The target was a CMP/dCMP-type deaminase domain-containing protein from Actinomycetota, with the sequence MSTAGRAPQRTDWDRYFLNLARETATRSNCVRRQHGSVIVKNRRIRSTGYNGPPSGHPHCSDGGCPRAQSETPSGWAYDACVAIHAEANAILYSSPEEREGATIYITGVPCFGCAKLIANSGIEEVVAEGETYGDWDRVYNFLLNSQVRVRLL

The starting binder was an antibody Fv, numbered here sequentially along each chain: VH: EVQLVESGGALVQPGRSLRLSCAASGFTFEDDNMHWVRQAPGKGLEWVSGIRVNNRPIGYADSVKGRFTISRDNAKNSLYLQVNSLRAEDTALYYCVKEFIIYDFSEKKDIKDVYWGQGTLVTVSS VL: DIVMTQFPLSLPVTPGEPASISCRSSQSLLKRGWGNLLDWYLQKPGQSPQLLIYLASNRASGVPDRFSGSGSGTDFTLKISRVEAEDVGVYYCMQSRKGRTFGQGTRLEIK

Structure prediction before any mutation:
């Protein structure tokens, strides 16, 4: 078969936007994990987010995150962390119209709290990467039952 | 075994109110949608309202909007429908419906299940 | 609101023969990542409805393979390859793209 006239091999759209979410994650000052998210509609980014403390709080590297200063094992004392998740920030700083029917790309799988935000946001699809956790099936199926399609890359 | 038992249906005069209940049992899950669907005698099915596990209503049929309120209590595995300002056309058998979808990771496909109760009869007659 | 229209409304069938029921929606039921948000239900005489087909073409658990669903967008079909006596009842399509809406029903009867 001839290769004449073939278009150049391009990164598929999912990998492209997930890579942009990873680049967004590089702005995070969290000492434990850096996460990024982008909201996409009609192949255009509508919002970005990375995890970090609320506006006006000290950065985690400056001692603004109680979990960053503690010896607590990962997964313990969730309520002690003041950081807002990447996907929550992406949703918060988008307009409802821009996120209606959109896809959210996340560099990690969302927790149940963020899944609730996604389910109520008008977003119709989640594309995520990263390790799953013990309660992930519950979160996955919660999103499906909210008519939010979930894809893990 | 999933079971849905509706209650609260009665014979009432127009303009009155009822509270319909549905007790669900035989499962341990939480990530579902629940609905009320009604069927007038000799007629077809009409979706009335639905509610997600996070207590957010999916919506209401236009014929009941403003008069009916759906709610659920996940701790009691119960679904409710407050039916106000009842009219003759609200006469129907009211079904409790539980639906959920799970993703089968090994078969890479969605699996949908839907369970129906036996219904509770509401008759609105002067 | 999405209007669902079924035809025929009455379908007499000889046992062993095929049957076909059509459902049309006033708006596309296609949703990205999901396919078509269209289900088929059967209500046998004196019983609650039961799910037959979901997402236009997937058979629900326990449904015989003589039932099949097809279609896309606004036009959908339920086929029964060989009608049996137990298939008697009223068939409903239902959209789940925006809220829920049932078709009027198709009464399948044995001649």
């Amino acid at each position: 078969m001839s290769t004449a006239g073939r278009a150049p091999q391009r990164t598929d759209w999912d990998r492209y936007f997930l890579n942009l979410a990873r680049e967004t994650a590089t702005r995070s000052n969290c000492v434990r994990r850096q996460h990024g998210s982008v909201i996409v509609k009609n192949r255009r980014i509508r919002s970005t987010g990375y995890n970090g403390p609320p506006s006006g709080h000290p950065h985690c590297s400056d001692g603004g995150c109680p979990r960053a200063q503690s010896e607590t094992p990962s997964g313990w004392a969730y309520d002690a962390c003041v950081a807002i998740h990447a996907e929550a920030n992406a949703i918060l700083y988008s307009s409802p119209e821009e996120r209606e029917g959109a896809t959210i790309y996340i560099t990690g799988v969302p927790c149940f709290g963020c899944a609730k935000l996604i389910a109520n946001s008008g977003i119709e699809e989640v594309v995520a990467e990263g390790e799953t956790y013990g309660d992930w099936d519950r979160v996955y199926n919660f999103l499906l039952n909210s008519q939010v399609r979930v894809r893990l890359l | 075994e999933v079971q849905l038992v509706e209650s609260g249906g009665a014979l009432v005069q127009p303009g009155r109110s009822l509270r319909l209940s549905c007790a669900a049992s035989g499962f341990t899950f939480e990530d579902d949608n629940m609905h009320w669907v009604r069927q007038a005698p000799g007629k077809g099915l009409e979706w009335v309202s639905g509610i997600r596990v996070n207590n957010r209503p999916i919506g209401y049929a236009d014929s009941v909007k403003g008069r009916f309120t759906i709610s659920r209590d996940n701790a009691k595995n119960s679904l409710y429908l407050q039916v106000n300002s009842l009219r003759a056309e609200d006469t129907a058998l009211y079904y409790c419906v539980k639906e959920f979808i799970i993703y089968d990771f090994s078969e890479k496909k969605d699996i949908k299940d839907v369970y129906w109760g036996q219904g509770t009869l509401v008759t609105v007659s002067s | 609101d999405i209007v669902m229209t079924q035809f025929p409304l009455s379908l007499p069938v000889t046992p062993g023969e095929p049957a076909s029921i059509s459902c049309r929606s006033s708006q596309s039921l296609l949703k990205r990542g999901w396919g078509n948000l269209l289900d088929w239900y059967l209500q046998k005489p004196g019983q609650s409805p039961q799910l037959l087909i979901y997402l236009a073409s997937n058979r629900a658990s326990g449904v015989p393979d003589r039932f099949s669903g097809s279609g896309s967008g606004t036009d959908f079909t339920l086929k029964i390859s060989r009608v049996e006596a137990e298939d008697v009842g009223v068939y409903y399509c239902m959209q789940s793209r925006k809220g829920r809406t049932f078709g009027q029903g198709t009464r399948l009867e044995i001649k």

The site comprised the target's helical residues A119, N120, R138, Y140, N141, F142, L144, N145 and S146, strand residues E125 and R149, and loop residues G101, E124, Q147 and V148. The heavy chain mainly covered the helical part, while light CDR-L1 lay against the strands and loops. All structures and binding outcomes came from computation, and none was measured experimentally.

The first trial, heavy F100Y, added a hydroxyl to a CDR-H3 ring that only grazed target N145. Predicted binding was essentially unchanged, and the starting sequence remained the working design. The tyrosine grazed N145 too, suggesting that its hydroxyl found no useful partner.

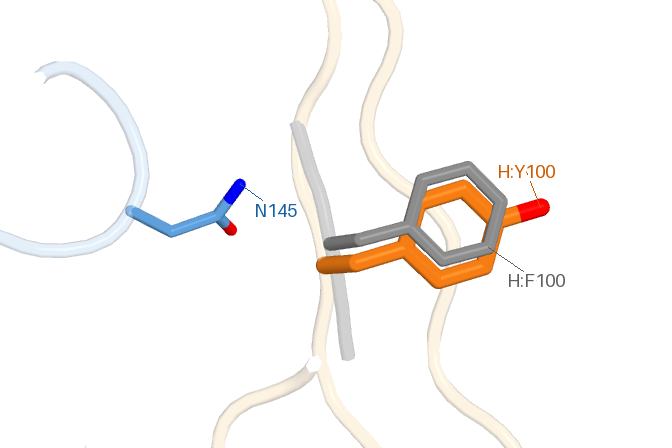
Heavy F100Y beside target N145, with the old side chain in gray, the new one in orange and target residues in blue. Each close-up shows one of several predicted models, with close polar atoms joined by dashes; some don't hold up in repeat predictions, and the text doesn't count them.

Light W34D replaced a CDR-L1 tryptophan that rested against target L144, Q147, V148 and R149. The modelled interaction got weaker. Aspartate formed a salt bridge with R149 but left the other residues uncovered, and heavy-chain contacts with target R138 and F142 disappeared. A charge pair was apparently poor compensation for the broad indole surface.

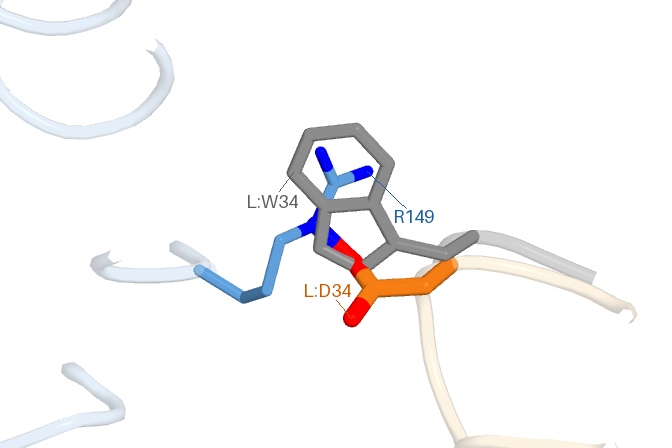
Light W34D and target R149, with the old binder laid onto the new pose.

Heavy D32N removed a negative charge from a CDR-H1 position with no lasting target contact. The variant was predicted to bind more tightly and became the working design. The asparagine made no steady contact either, but heavy F100 now packed against target N145. The benefit may have been indirect, through the way the loops settled.

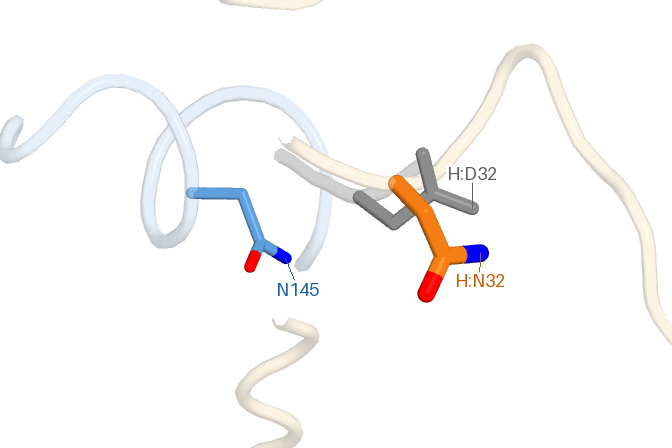
Heavy D32N with target N145.

In CDR-H3, heavy Y103D exchanged a tyrosine that lay against target Y140 and hydrogen-bonded through its backbone to target N141. Predicted binding was sharply reduced. Aspartate still touched Y140 and hydrogen-bonded to it, but the N141 bond was lost, as was the packing of heavy F105 on Y140. The tyrosine had probably supported an aromatic cluster that a small carboxylate could not maintain.

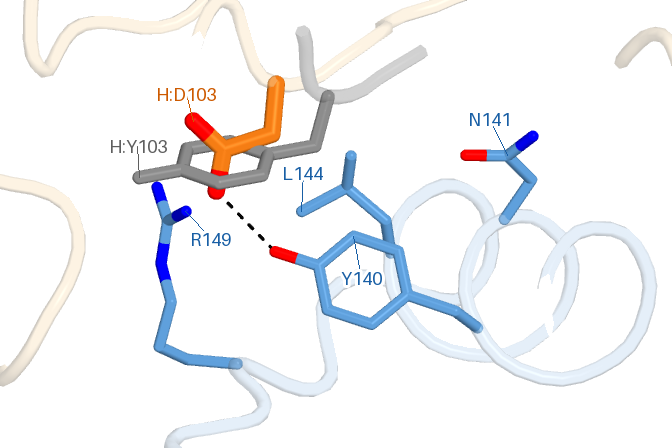
Heavy Y103D with target Y140, N141, L144 and R149.

Heavy R56L altered a CDR-H2 arginine that both packed on and hydrogen-bonded to target N120. The swap was predicted to be neutral and was not kept. Leucine preserved the packing without the hydrogen bond, implying that the bond contributed little or was offset by a new one from light W34 to the backbone of target Q147.

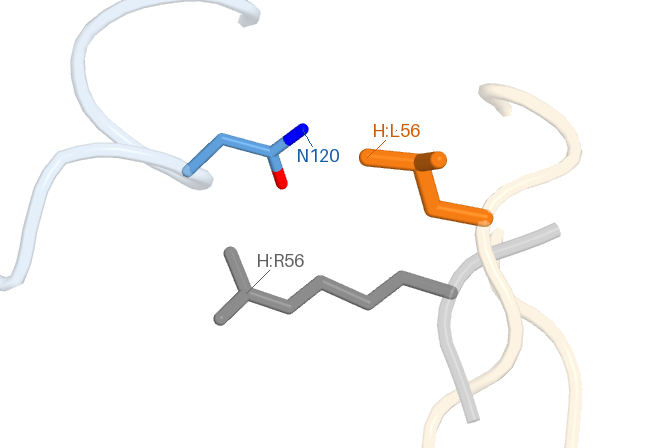
Heavy R56L beside target N120.

Light W34N put a small amide in place of the tryptophan, which at this stage covered target L144, Q147 and R149. The variant was predicted to bind more weakly. Asparagine only brushed target E124, Q147 and R149. Since both a charged and a neutral replacement had fallen short, the likely cause was the loss of the large ring.

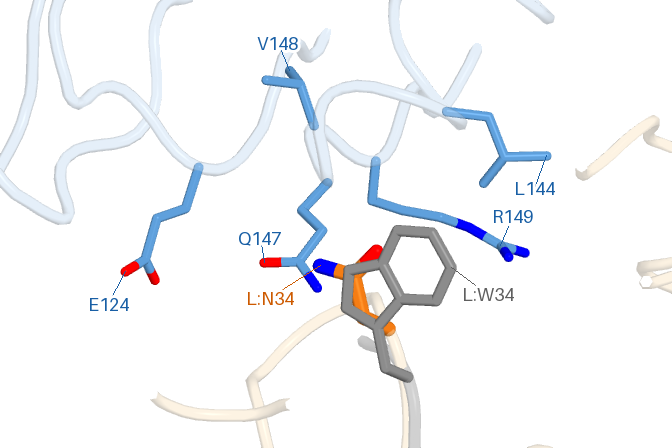
Light W34N with target E124, L144, Q147, V148 and R149.

Heavy R56Y placed an aromatic ring where arginine packed on and bonded to target N120. Predicted binding stayed about level, and the arginine was retained. Like leucine, tyrosine kept only the packing, so this position seemed to accept quite different side chains that could lean on N120.

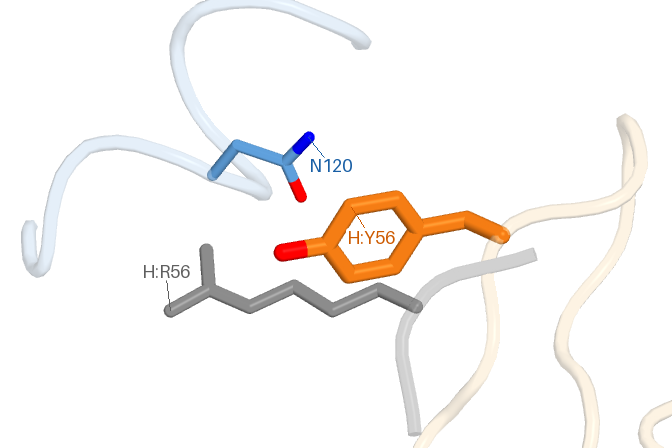
Heavy R56Y beside target N120.

Heavy D31H changed a CDR-H1 aspartate that, in the working design, formed a salt bridge with target R138. This was predicted to be deleterious. Histidine made only glancing contact with target N145, and neighbouring heavy E30 also lost its bridge to R138. The adjacent acids may have held that arginine jointly.

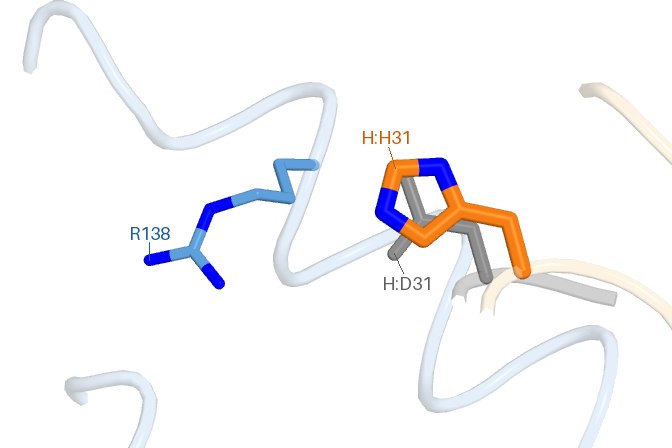
Heavy D31H with target R138.

The next trial combined heavy D110E + light K31L. The CDR-H3 aspartate had been paired with target R149, while the CDR-L1 lysine packed on target E124 and hydrogen-bonded to target Q147. Together the swaps weakened the modelled interaction. Glutamate kept the charge but not the salt bridge, leucine scarcely reached Q147, and light R32 lost its bonds to target G101, T103 and E125. The polar network was evidently disturbed, although neither swap could be blamed individually.

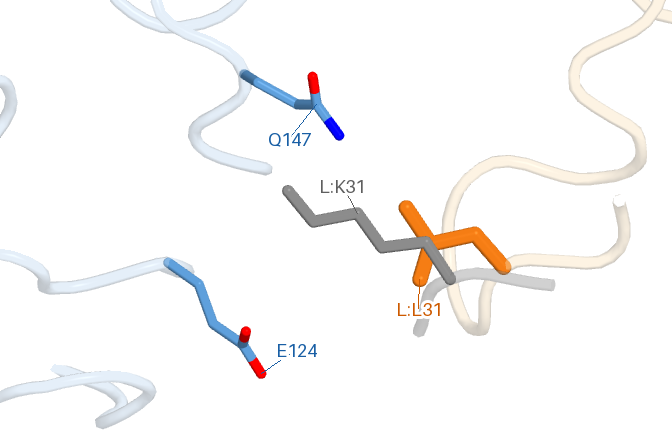
Light K31L with target E124 and Q147.

Light K98N replaced a CDR-L3 lysine that had no steady contact with the target. Predicted binding was about the same, and the swap was set aside. Asparagine also stayed clear of the target, which probably explained the indifference, although light K31 traded its bond to target Q147 for a salt bridge with target E124.

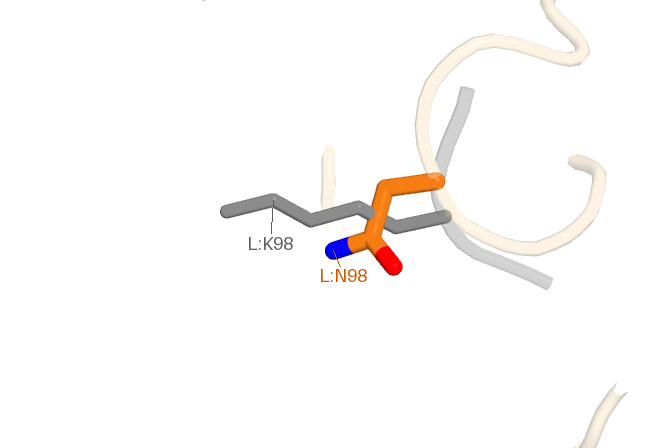
Light K98N, with no target residue near enough to be drawn.

Heavy D31V substituted a small hydrophobic side chain for the aspartate paired with target R138. Predicted binding fell. Valine hardly touched target N145, heavy E30 again lost R138, and CDR-H2 lost packing on target F142 and N120. The parallel with histidine pointed to the missing negative charge as the common cause.

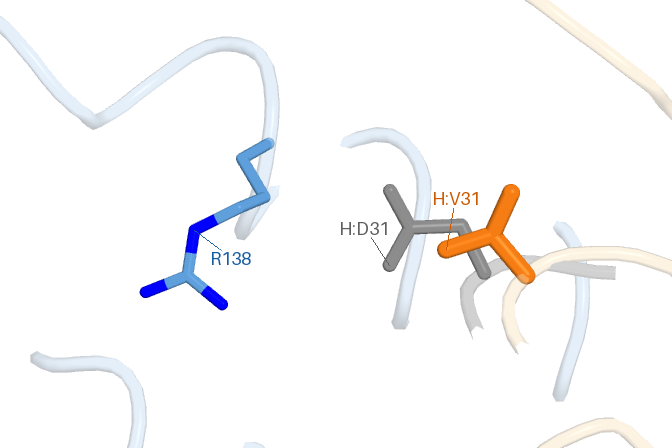
Heavy D31V with target R138.

Heavy N54S + light R32Y changed a CDR-H2 asparagine resting on target F142 and a CDR-L1 arginine that bonded to the target's G101 backbone, T103 and E125. The pair was predicted to bind more weakly. Serine barely reached F142, and tyrosine lay against E125 without the arginine's hydrogen bonds or salt bridge. Either loss could have been responsible.

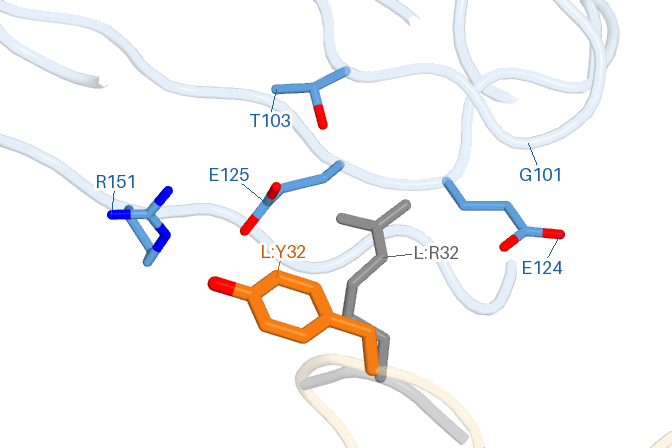
Light R32Y with target G101, T103, E124, E125 and R151.

Heavy I102T introduced a smaller, polar side chain where a CDR-H3 isoleucine packed on target N141. The modelled interaction got stronger, and the swap entered the working design. Threonine only skimmed N141 and target L144, and light K31 lost its bond to target Q147, so the contacts did not explain the gain. Threonine may simply have suited a partly exposed position.

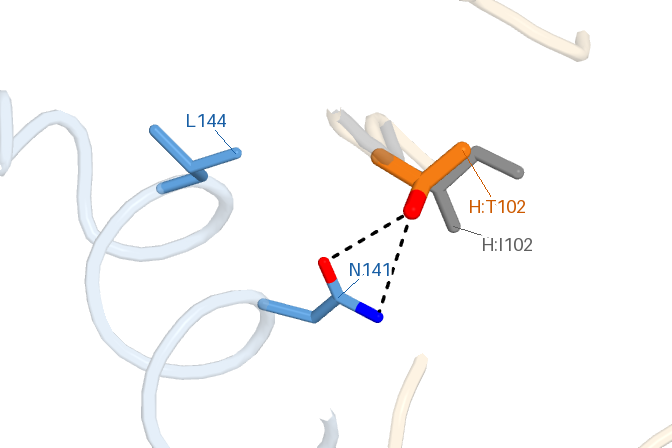
Heavy I102T with target N141 and L144.

Heavy R52K preserved the charge of a CDR-H2 arginine that by then hydrogen-bonded to target Q147. The prediction was neutral, and the working design stood. Lysine made no lasting contact, suggesting that this bond was dispensable.

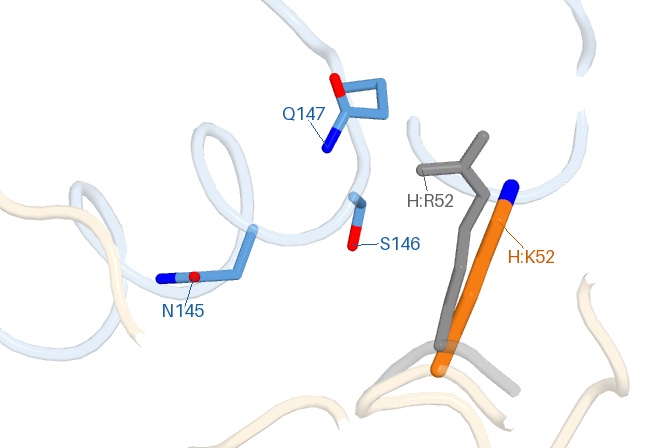
Heavy R52K with target N145, S146 and Q147.

Heavy S106K + light G33L altered a CDR-H3 serine without steady target contact and a CDR-L1 glycine whose backbone bonded to target R149. Predicted binding improved, and both swaps were carried forward. Leucine kept the backbone bond and added packing on target E124, E125 and R149, plausibly against their aliphatic stems, although light R32 let go of target T103 and E125. The lysine made no steady contact. Leucine thus offered the more visible explanation, but neither swap was tested alone.

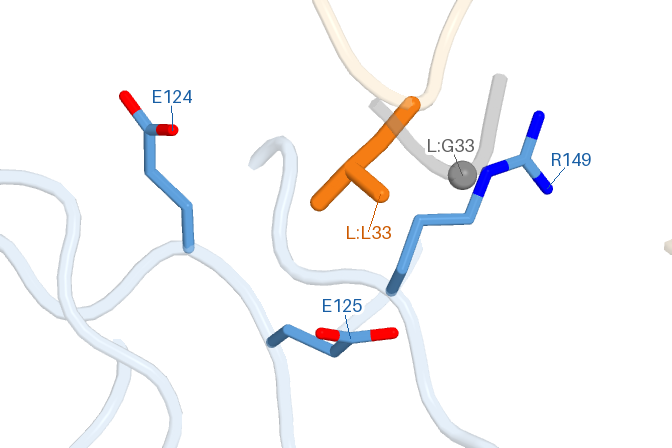
Light G33L with target E124, E125 and R149.

Heavy D110R reversed the charge of the aspartate paired with target R149. This was predicted to be strongly deleterious and was discarded. The new arginine sat close to R149, while light L33 lost its backbone bond to that residue and light R32 lost its bond to target G101. Repulsion between like charges probably unsettled the adjoining CDR-L1 contacts.

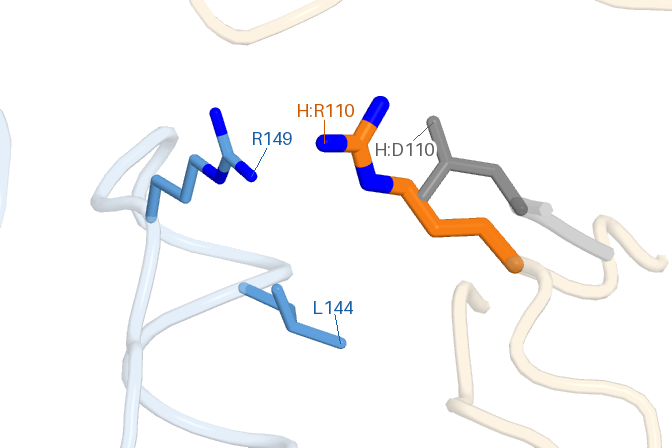
Heavy D110R with target L144 and R149.

The best design overall carried heavy D32N + I102T + S106K and light G33L. It was predicted to bind much more tightly than the starting antibody, with a confidently modelled interface, and its sequence was VH: EVQLVESGGALVQPGRSLRLSCAASGFTFEDNNMHWVRQAPGKGLEWVSGIRVNNRPIGYADSVKGRFTISRDNAKNSLYLQVNSLRAEDTALYYCVKEFITYDFKEKKDIKDVYWGQGTLVTVSS VL: DIVMTQFPLSLPVTPGEPASISCRSSQSLLKRLWGNLLDWYLQKPGQSPQLLIYLASNRASGVPDRFSGSGSGTDFTLKISRVEAEDVGVYYCMQSRKGRTFGQGTRLEIK

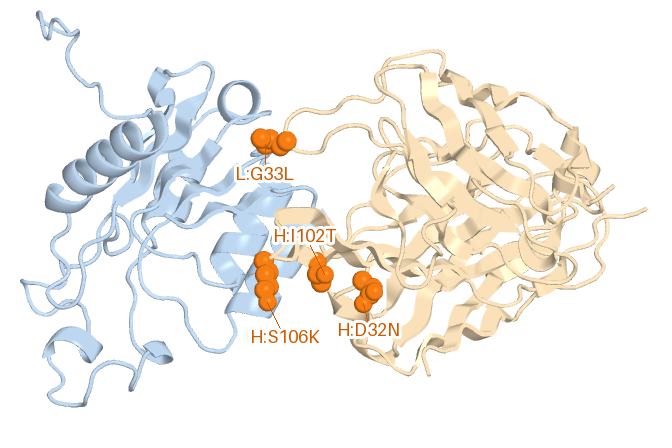
The final complex, with the target in pale blue, the binder in pale orange and side chains that differ from the start as orange spheres.

Taken together, the predictions favored acids opposite the target's arginines: heavy D31, alongside E30, at R138, and heavy D110 at R149. They also favored large aromatics, with heavy Y103, beside F105, on target Y140 and light W34 across target L144, Q147 and R149. Leucine at light 33, packed on target E124, E125 and R149, was favored in combination with heavy K106. Light K31, light R32 and heavy N54 appeared worth keeping, though they were changed only in paired swaps. Heavy 52, 56 and 100 and light 98 tolerated the replacements tried, while asparagine at heavy 32 and threonine at heavy 102 improved predicted binding with little direct contact. The changes to avoid, according to the predictions, were removing the acid at heavy 31, shrinking heavy Y103 or light W34 to small polar residues, and placing a positive charge at heavy 110 against target R149.